Engineer: The target is the rRNA maturation RNase YbeY from Candidatus Chisholmbacteria, possibly just one domain of it.

Target sequence: MVKIVIRAEARFPVNRDRVRGAVGKVVDEYGVKEAVVNVIVVGKRQMAKLNRQWLGREGATDVLSFPLEDVESRESSQAGFVYPPDLPLMLGDVVVCWPEAIKQAAERNVLVDDEVAMLVEHGLRHLLGEHHD

Starting nanobody, numbered sequentially along the chain: QVQLVESGGGLVQAGGSLRLSCTASGRTFGYGVMAWFRQAPGKERDRVSAIGGGGSYIWYHDSVKGRFTISRDNAKNTVYLQMNSLKPEDTAVYYCAAGEGIAALFLGDDDYWGQGTQVTVSS

Co-folded model of the target and the binder:
Amino acid sequence: MVKIVIRAEARFPVNRDRVRGAVGKVVDEYGVKEAVVNVIVVGKRQMAKLNRQWLGREGATDVLSFPLEDVESRESSQAGFVYPPDLPLMLGDVVVCWPEAIKQAAERNVLVDDEVAMLVEHGLRHLLGEHHD
Amino acid sequence: QVQLVESGGGLVQAGGSLRLSCTASGRTFGYGVMAWFRQAPGKERDRVSAIGGGGSYIWYHDSVKGRFTISRDNAKNTVYLQMNSLKPEDTAVYYCAAGEGIAALFLGDDDYWGQGTQVTVSS
Repeated sequence: MVKIVIRAEARFPVNRDRVRGAVGKVVDEYGVKEAVVNVIVVGKRQMAKLNRQWLGREGATDVLSFPLEDVESRESSQAGFVYPPDLPLMLGDVVVCWPEAIKQAAERNVLVDDEVAMLVEHGLRHLLGEHHD
Repeated sequence: QVQLVESGGGLVQAGGSLRLSCTASGRTFGYGVMAWFRQAPGKERDRVSAIGGGGSYIWYHDSVKGRFTISRDNAKNTVYLQMNSLKPEDTAVYYCAAGEGIAALFLGDDDYWGQGTQVTVSS
């Protein structure tokens, strides 16, 4: 079972079912059976703060990923810390900038809900160790 | 709710060591992220180190990398910060924080914070 935690301010009318579908699609593709994924939807100011303070870059971007655990680290216990056997894999955060998603949806002539889902999929693939150019 | 209680602060000479502890009380000692922040006199609160629930994600601010070590004991609901080779610029109130993820802690939403413990490093 994959648990999806979605956090968004009320001013961002995120289609939560579409986001859950996007996460479900990617975790199924990777064969992930039990995990927790956080999806956080933010504005430009919060995204710029994260981008600057975590990555040393200026300005807002469309999506950021913050890994916590991956499948290999759970299997190896490499930090000398035994992962609790009953705890689902805590994959990390995918953060989507709502204003950037709106801008990109308009540029691509797609629905905002579909653009957000695409950004969530890309961010989650990044958490699972896949790179996209 | 989660309550976080820090301990282990104090006065120490430059070059010395301290070990901070943060014990979570309540039902939800998180499997997410626990972190240490610090606030020096006249400065903004800044991140020091973070550790994930599985213990494999560990992060250090560049200013403390190589000198500080974060660790976590989930059986005791406790996170530790071993601080070695202390410098006067490490003088600050150190806060323990807990959240569901790195971004949540960084943005300050729904975070749990301790009351802080004073670390003073004399020259």

Analyst: All structures here are models, so every effect on binding is a prediction rather than a measurement.

Engineer: The first round changes the binder's Gly53 to Tyr and Tyr57 to Met, both in CDR2. What happens?

Analyst: Predicted affinity is about the same, so the starting design remains the running best. Gly53 only grazes the target's Glu69 and Phe81, whereas Tyr53 rests against its Tyr83 and Leu87. Met57 keeps the tyrosine's contact with target Leu68 and adds Trp54 and Pro67. Losses elsewhere may cancel this extra packing: the binder's Arg47 and Gly54 give up hydrogen bonds, and its Phe106 leaves target Trp54.

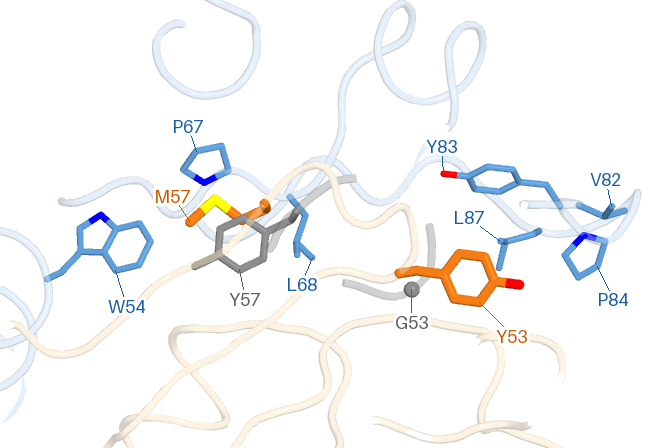
Tyr57 to Met and Gly53 to Tyr near target Trp54, Pro67, Leu68, Tyr83 and Leu87, with old side chains gray, new ones orange and target residues blue. These views use one predicted model apiece and draw its polar contacts as dashes; the discussion ignores those that don't recur across predictions.

Engineer: What about Gly30 to Ser, in CDR1?

Analyst: It scores level with the running best and is not kept. The glycine has no stable contact with the target, and the serine merely brushes target Leu87, probably too lightly to matter.

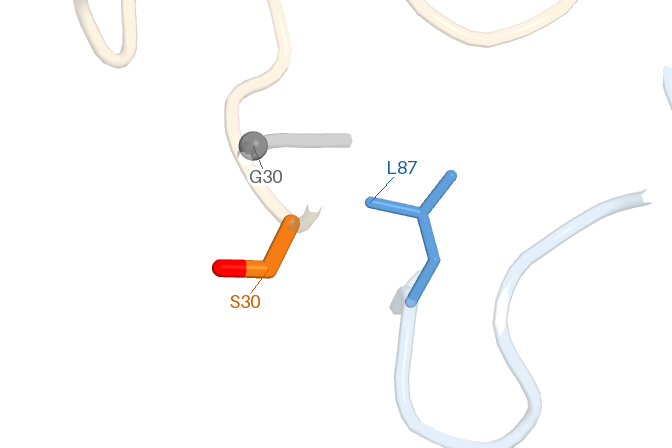
Gly30 to Ser near target Leu87, with the old binder laid onto the new pose.

Engineer: And Ile58 to Val, in CDR2?

Analyst: Predicted affinity hardly moves, so Ile58 stays. Neither side chain makes lasting contact with the target. The binder's Tyr57 picks up target Pro67, while its Arg47 and Ser56 lose hydrogen bonds and its Asp110 loses a salt bridge to target Arg7. Those polar links may therefore contribute little.

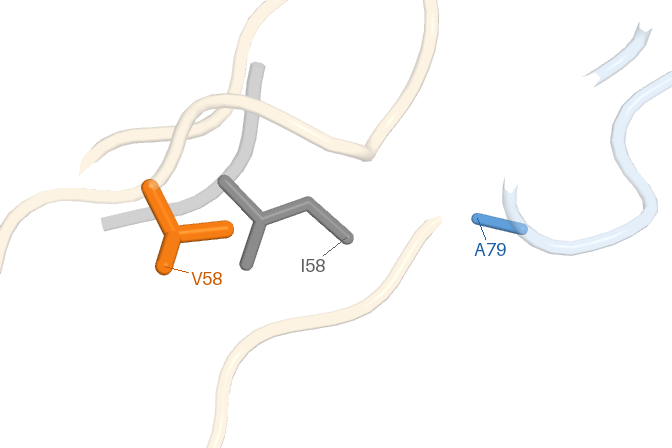
Ile58 to Val, shown with target Ala79.

Engineer: How does the binder fare with Tyr57 to Glu in CDR2, plus Phe106 to Tyr and Leu107 to Pro in CDR3?

Analyst: That is a large predicted loss, and all three are dropped. In the running best, Tyr57 lies against target Leu68, Phe106 against Leu50 and Trp54, and Leu107 against Gln46 and Leu50. The variant has no reliable pose, so its contacts are unknown. Glutamate could be unwelcome near the target's acidic Glu69 and Asp70, a hydroxyl could disturb hydrophobic packing, and proline could distort CDR3. This round cannot separate those possibilities.

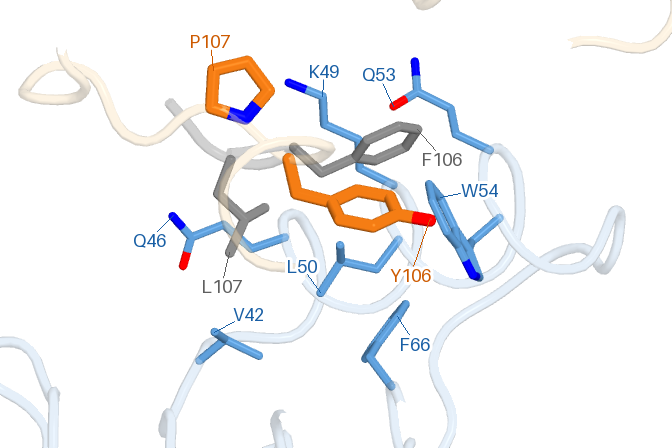
Phe106 to Tyr and Leu107 to Pro near target Gln46, Leu50, Trp54 and Phe66, with the variant laid onto the earlier design's pose.

Engineer: What does Tyr57 to Arg do on its own?

Analyst: Predicted affinity is essentially unchanged, and the tyrosine stays. Arginine extends along target Pro67, Leu68 and Glu69, where tyrosine packs only against Leu68, but the binder's Ser56 loses its hydrogen bond to target Ser73. A long side chain can apparently stand in for the ring, although its positive charge finds no salt bridge.

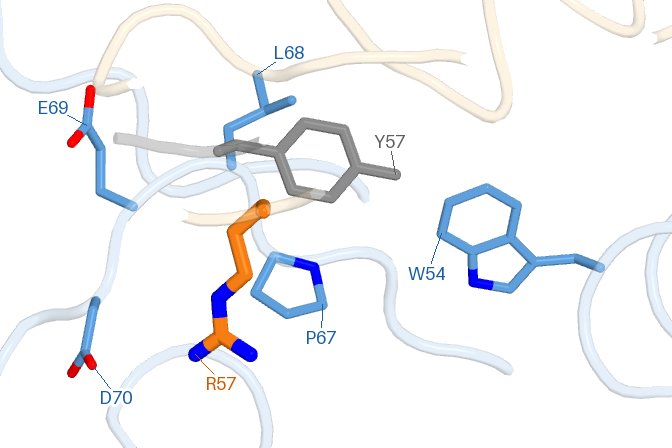
Tyr57 to Arg beside target Pro67, Leu68, Glu69 and Asp70.

Engineer: How about Ala104 to Tyr, in CDR3?

Analyst: There is no clear predicted gain or loss, so it is left out. Alanine sits at the fringe of the target's strand residues Arg7, Ile40 and Asp93. Tyrosine lies against Arg7 and Ile40 and hydrogen-bonds to Arg7. There seems to be room for a ring, but the contacts don't explain why it brings no benefit.

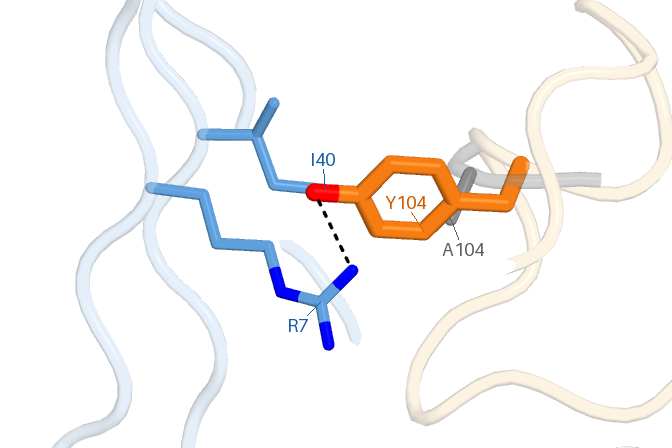
Ala104 to Tyr beside target Arg7 and Ile40.

Engineer: Suppose Val33 to Leu in CDR1 comes with Ile102 to Leu in CDR3?

Analyst: The pair scores below the running best and is discarded. Val33 lightly touches target Leu68. Ile102 nestles against the target's Trp54, Phe66 and Leu68, with its backbone hydrogen-bonded to Asp93. The variant cannot be placed with confidence. Both substitutions preserve hydrophobic character, so side-chain shape may be the difficulty, but either could be responsible.

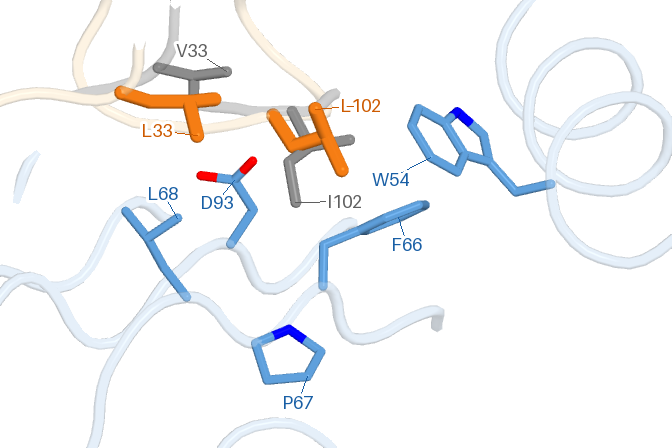
Ile102 to Leu and Val33 to Leu near target Trp54, Phe66, Leu68 and Asp93.

Engineer: What comes of Gly101 to Ser, in CDR3?

Analyst: Predicted affinity increases, and this becomes the running best. Glycine only skims the target's Asn38, Leu68 and Asp93, while serine forms a hydrogen bond to Asp93. The backbones of binder residues 102 and 103 already bond to that aspartate, so a small hydroxyl plausibly reinforces an existing anchor. Elsewhere, the binder's Tyr57 gains contact with target Pro67, and its Glu100 loses a salt bridge to target Arg7.

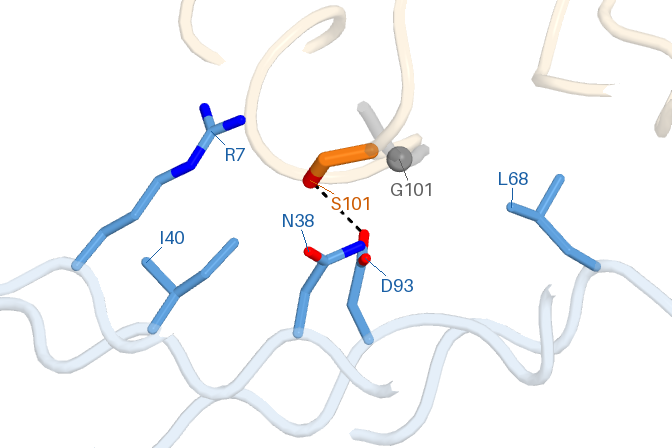
Gly101 to Ser among target Arg7, Asn38, Leu68 and Asp93.

Engineer: With Ser101 in place, what about Gly53 to Arg in CDR2 and Ile102 to Met in CDR3?

Analyst: Together they are expected to enhance affinity, and both join the running best. Where glycine scarcely reaches target Glu69, Arg53 forms a salt bridge with it and packs against it and Met90. It also hydrogen-bonds to the backbone of target Pro88 and pairs its own backbone with that of Leu68, though it comes close to the like charge of target Arg74. Met102 keeps isoleucine's hydrophobic partners and the backbone bond to Asp93.

Nearby, the binder's Tyr57 trades target Trp54 for Glu69 and a hydrogen bond to Asp70, its Phe29 gains target Phe81, and its Gly54 loses a backbone bond to Glu69. The contacts suggest arginine as the larger contributor, but neither substitution is tested alone.

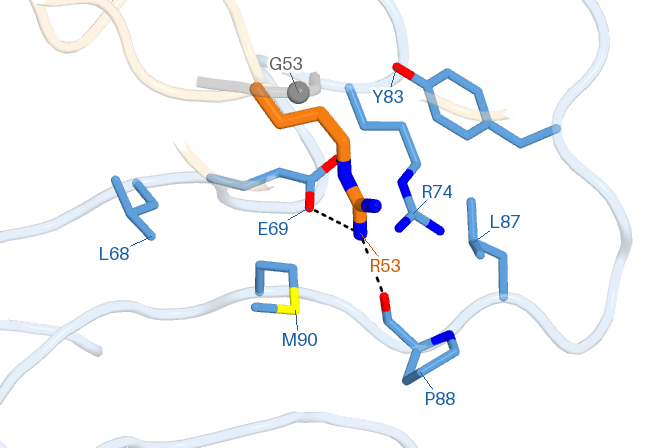
Gly53 to Arg among target Leu68, Glu69, Arg74, Pro88 and Met90.

Engineer: The next round combines Phe29 to Tyr in CDR1, Ser56 to Lys in CDR2 and Leu105 to Phe in CDR3. How does it compare?

Analyst: Its predicted affinity is higher, so all three are carried into the running best. Tyr29 covers the same target residues as phenylalanine: Phe81, Pro84 and Leu87. Ser56 by now hardly touches target Ser73, whereas Lys56 packs against it and makes a salt bridge with Asp70. Position 105 has no persistent target contact with either side chain. A further positive charge facing the acidic loop is a plausible explanation, though the result belongs to the group.

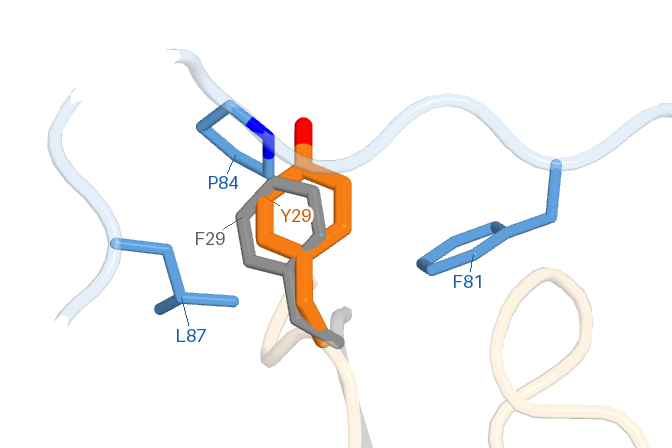
Phe29 to Tyr against target Phe81, Pro84 and Leu87.

Engineer: What is the effect of Trp59 to Thr, in CDR2?

Analyst: Predicted affinity decreases, so Trp59 is retained. The tryptophan packs against the target's Trp54 and hydrogen-bonds to the backbone of its Gln53. Threonine holds neither contact, and the pose shifts. The binder's framework residues Phe37 and Glu44 meet target Trp54 and Gln53 instead, while its Arg53 loses packing with Glu69 and the bond to Pro88. The large ring probably helps fix the orientation on which those other contacts depend.

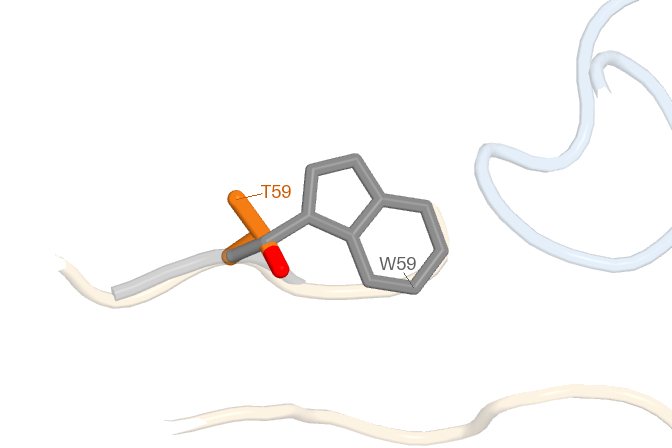
Trp59 to Thr, with the old binder laid onto the new pose and no target residue close enough to be drawn.

Engineer: And Gly32 to Leu in CDR1, with Phe106 to Val and Leu107 to Gln in CDR3?

Analyst: These score far below the running best, and none is kept. Gly32 is in light contact with target Leu68 and Met90, while Leu32 has no regular partner. Phe106 spans the target's Leu50, Gln53, Trp54 and Phe66, but the smaller valine sits against Gln46, Lys49 and Leu50. Gln107 exchanges leucine's packing on Gln46 and Leu50 for a hydrogen bond to the backbone of target Val41.

The whole binder moves, with its Tyr29 leaving target Phe81 for Lys3 and Val36. A weaker hydrophobic grip on the helix could explain this, as could added bulk at position 32.

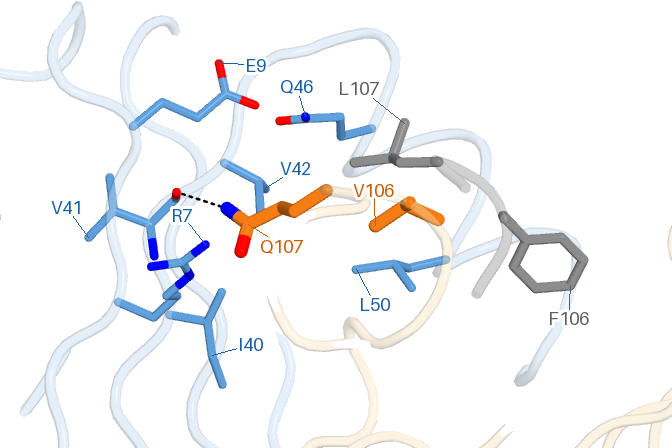
Phe106 to Val and Leu107 to Gln near target Val41, Gln46 and Leu50, with the old binder laid onto the new pose.

Engineer: What if Arg53 to Gly and Ser101 to Gly restore the starting residues, alongside Glu100 to Leu in CDR3?

Analyst: That is expected to reduce affinity, so the running best stands. Gly53 gives up the salt bridge to target Glu69 and the bond to Pro88, and Gly101 lacks serine's bond to Asp93. Leu100 makes only glancing contacts, where Glu100 packs against target Met90 and bonds through its backbone to Asn38. The binder's Tyr29 and Ala75 also come away from target Phe81. This fits the earlier predicted gains with Arg53 and Ser101, without showing each substitution's share.

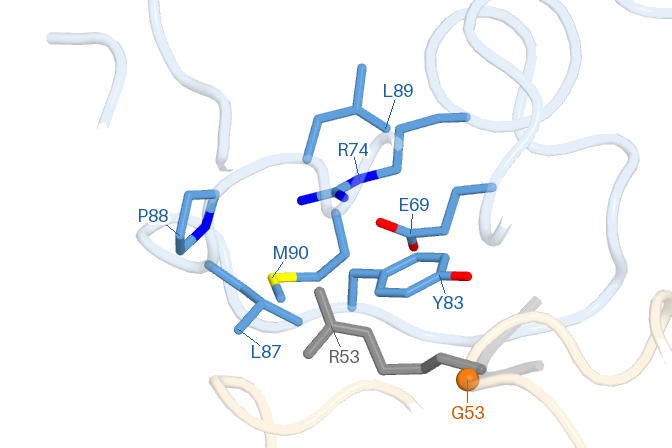
Arg53 to Gly near target Glu69, Arg74, Leu87, Pro88 and Met90.

Engineer: How do Tyr57 to Phe in CDR2 and Ser101 to Tyr in CDR3 turn out?

Analyst: Predicted affinity is much lower, and both are set aside. Phe57 still packs along target Pro67 and Leu68, and also against Glu69 and Asp70, but has no hydroxyl to bond to Asp70. Tyr101 replaces serine's hydrogen bond with packing against the target's Arg7, Asn38, Ile40 and Asp93, while the binder's Ala103 loses its packing with target Phe66 and Asp93. Since position 57 tolerated arginine earlier, I suspect the bulky ring at 101 displaces CDR3, but the pair leaves that unproven.

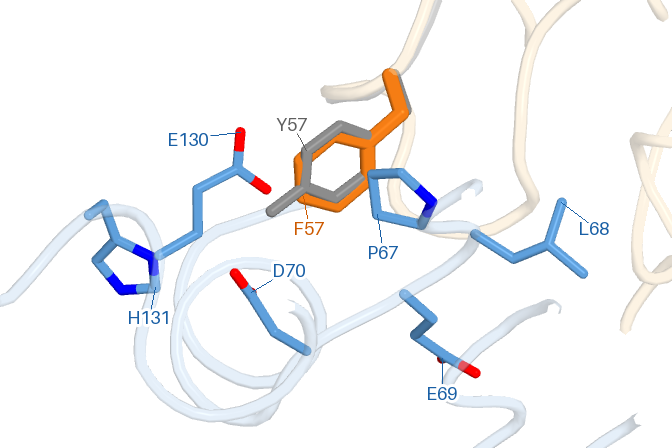
Tyr57 to Phe beside target Pro67, Leu68, Glu69 and Asp70.

Engineer: What about reversing the CDR1 substitution alone, Tyr29 to Phe?

Analyst: The two score about equally, so Tyr29 stays. Both rings lie against target Phe81 and Leu87, with phenylalanine touching Tyr83 in place of Pro84. The hydroxyl appears dispensable, which suggests that the earlier predicted gain came from Lys56, Phe105 or both.

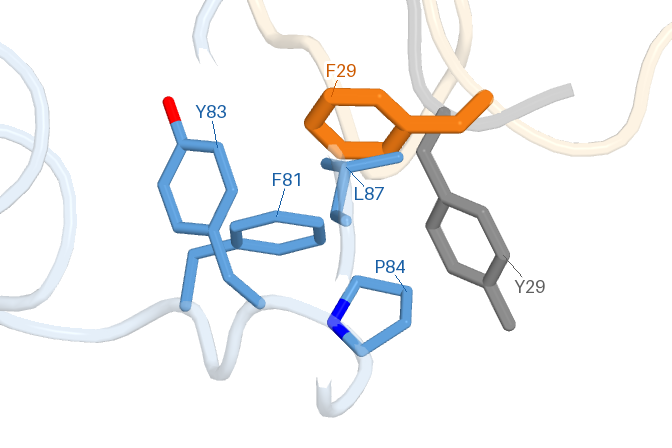
Tyr29 to Phe against target Phe81, Tyr83, Pro84 and Leu87.

Engineer: Which design is best overall?

Analyst: It is the one carrying Phe29 to Tyr, Gly53 to Arg, Ser56 to Lys, Gly101 to Ser, Ile102 to Met and Leu105 to Phe. Its predicted affinity is far higher than that of the starting design, and its interface is modeled with confidence.

Final sequence: QVQLVESGGGLVQAGGSLRLSCTASGRTYGYGVMAWFRQAPGKERDRVSAIGRGGKYIWYHDSVKGRFTISRDNAKNTVYLQMNSLKPEDTAVYYCAAGESMAAFFLGDDDYWGQGTQVTVSS

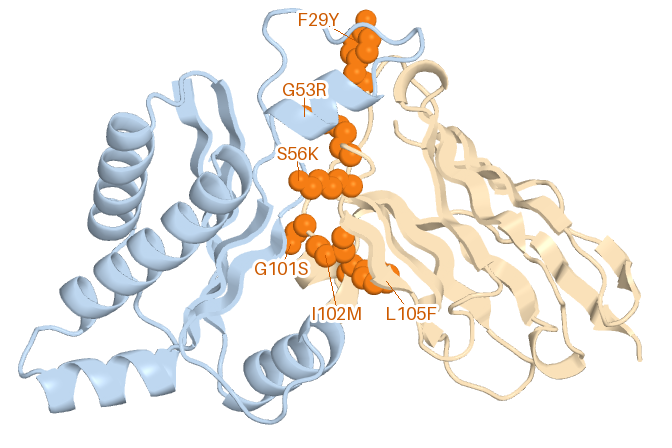
The final complex, with the target pale blue, the binder pale orange and side chains that differ from the start as orange spheres.

Engineer: So what does this target want from a binder?

Analyst: The predictions favor a CDR3 anchored on target Asp93, through a small hydrogen-bonding serine at 101 and the backbones of 102 and 103. Around that anchor they favor hydrophobic side chains: Met102 against target Phe66 and Leu68, Phe106 and Leu107 against the helix bearing Leu50, and CDR2's Trp59 against target Trp54.

Facing the target's acidic Glu69 and Asp70, they favor long, positive side chains at binder positions 53 and 56, with Tyr57 lying alongside. At position 29, either tyrosine or phenylalanine suits the patch formed by target Phe81 and Leu87.

They argue against shrinking Trp59. Less certainly, because these substitutions came in groups, they disfavor a bulky residue at 101, glutamate at 57, leucine at 32, 33, 100 or 102, and disruption of the Phe106 and Leu107 pair. Extra contact alone, as with Tyr104, need not bring a predicted gain.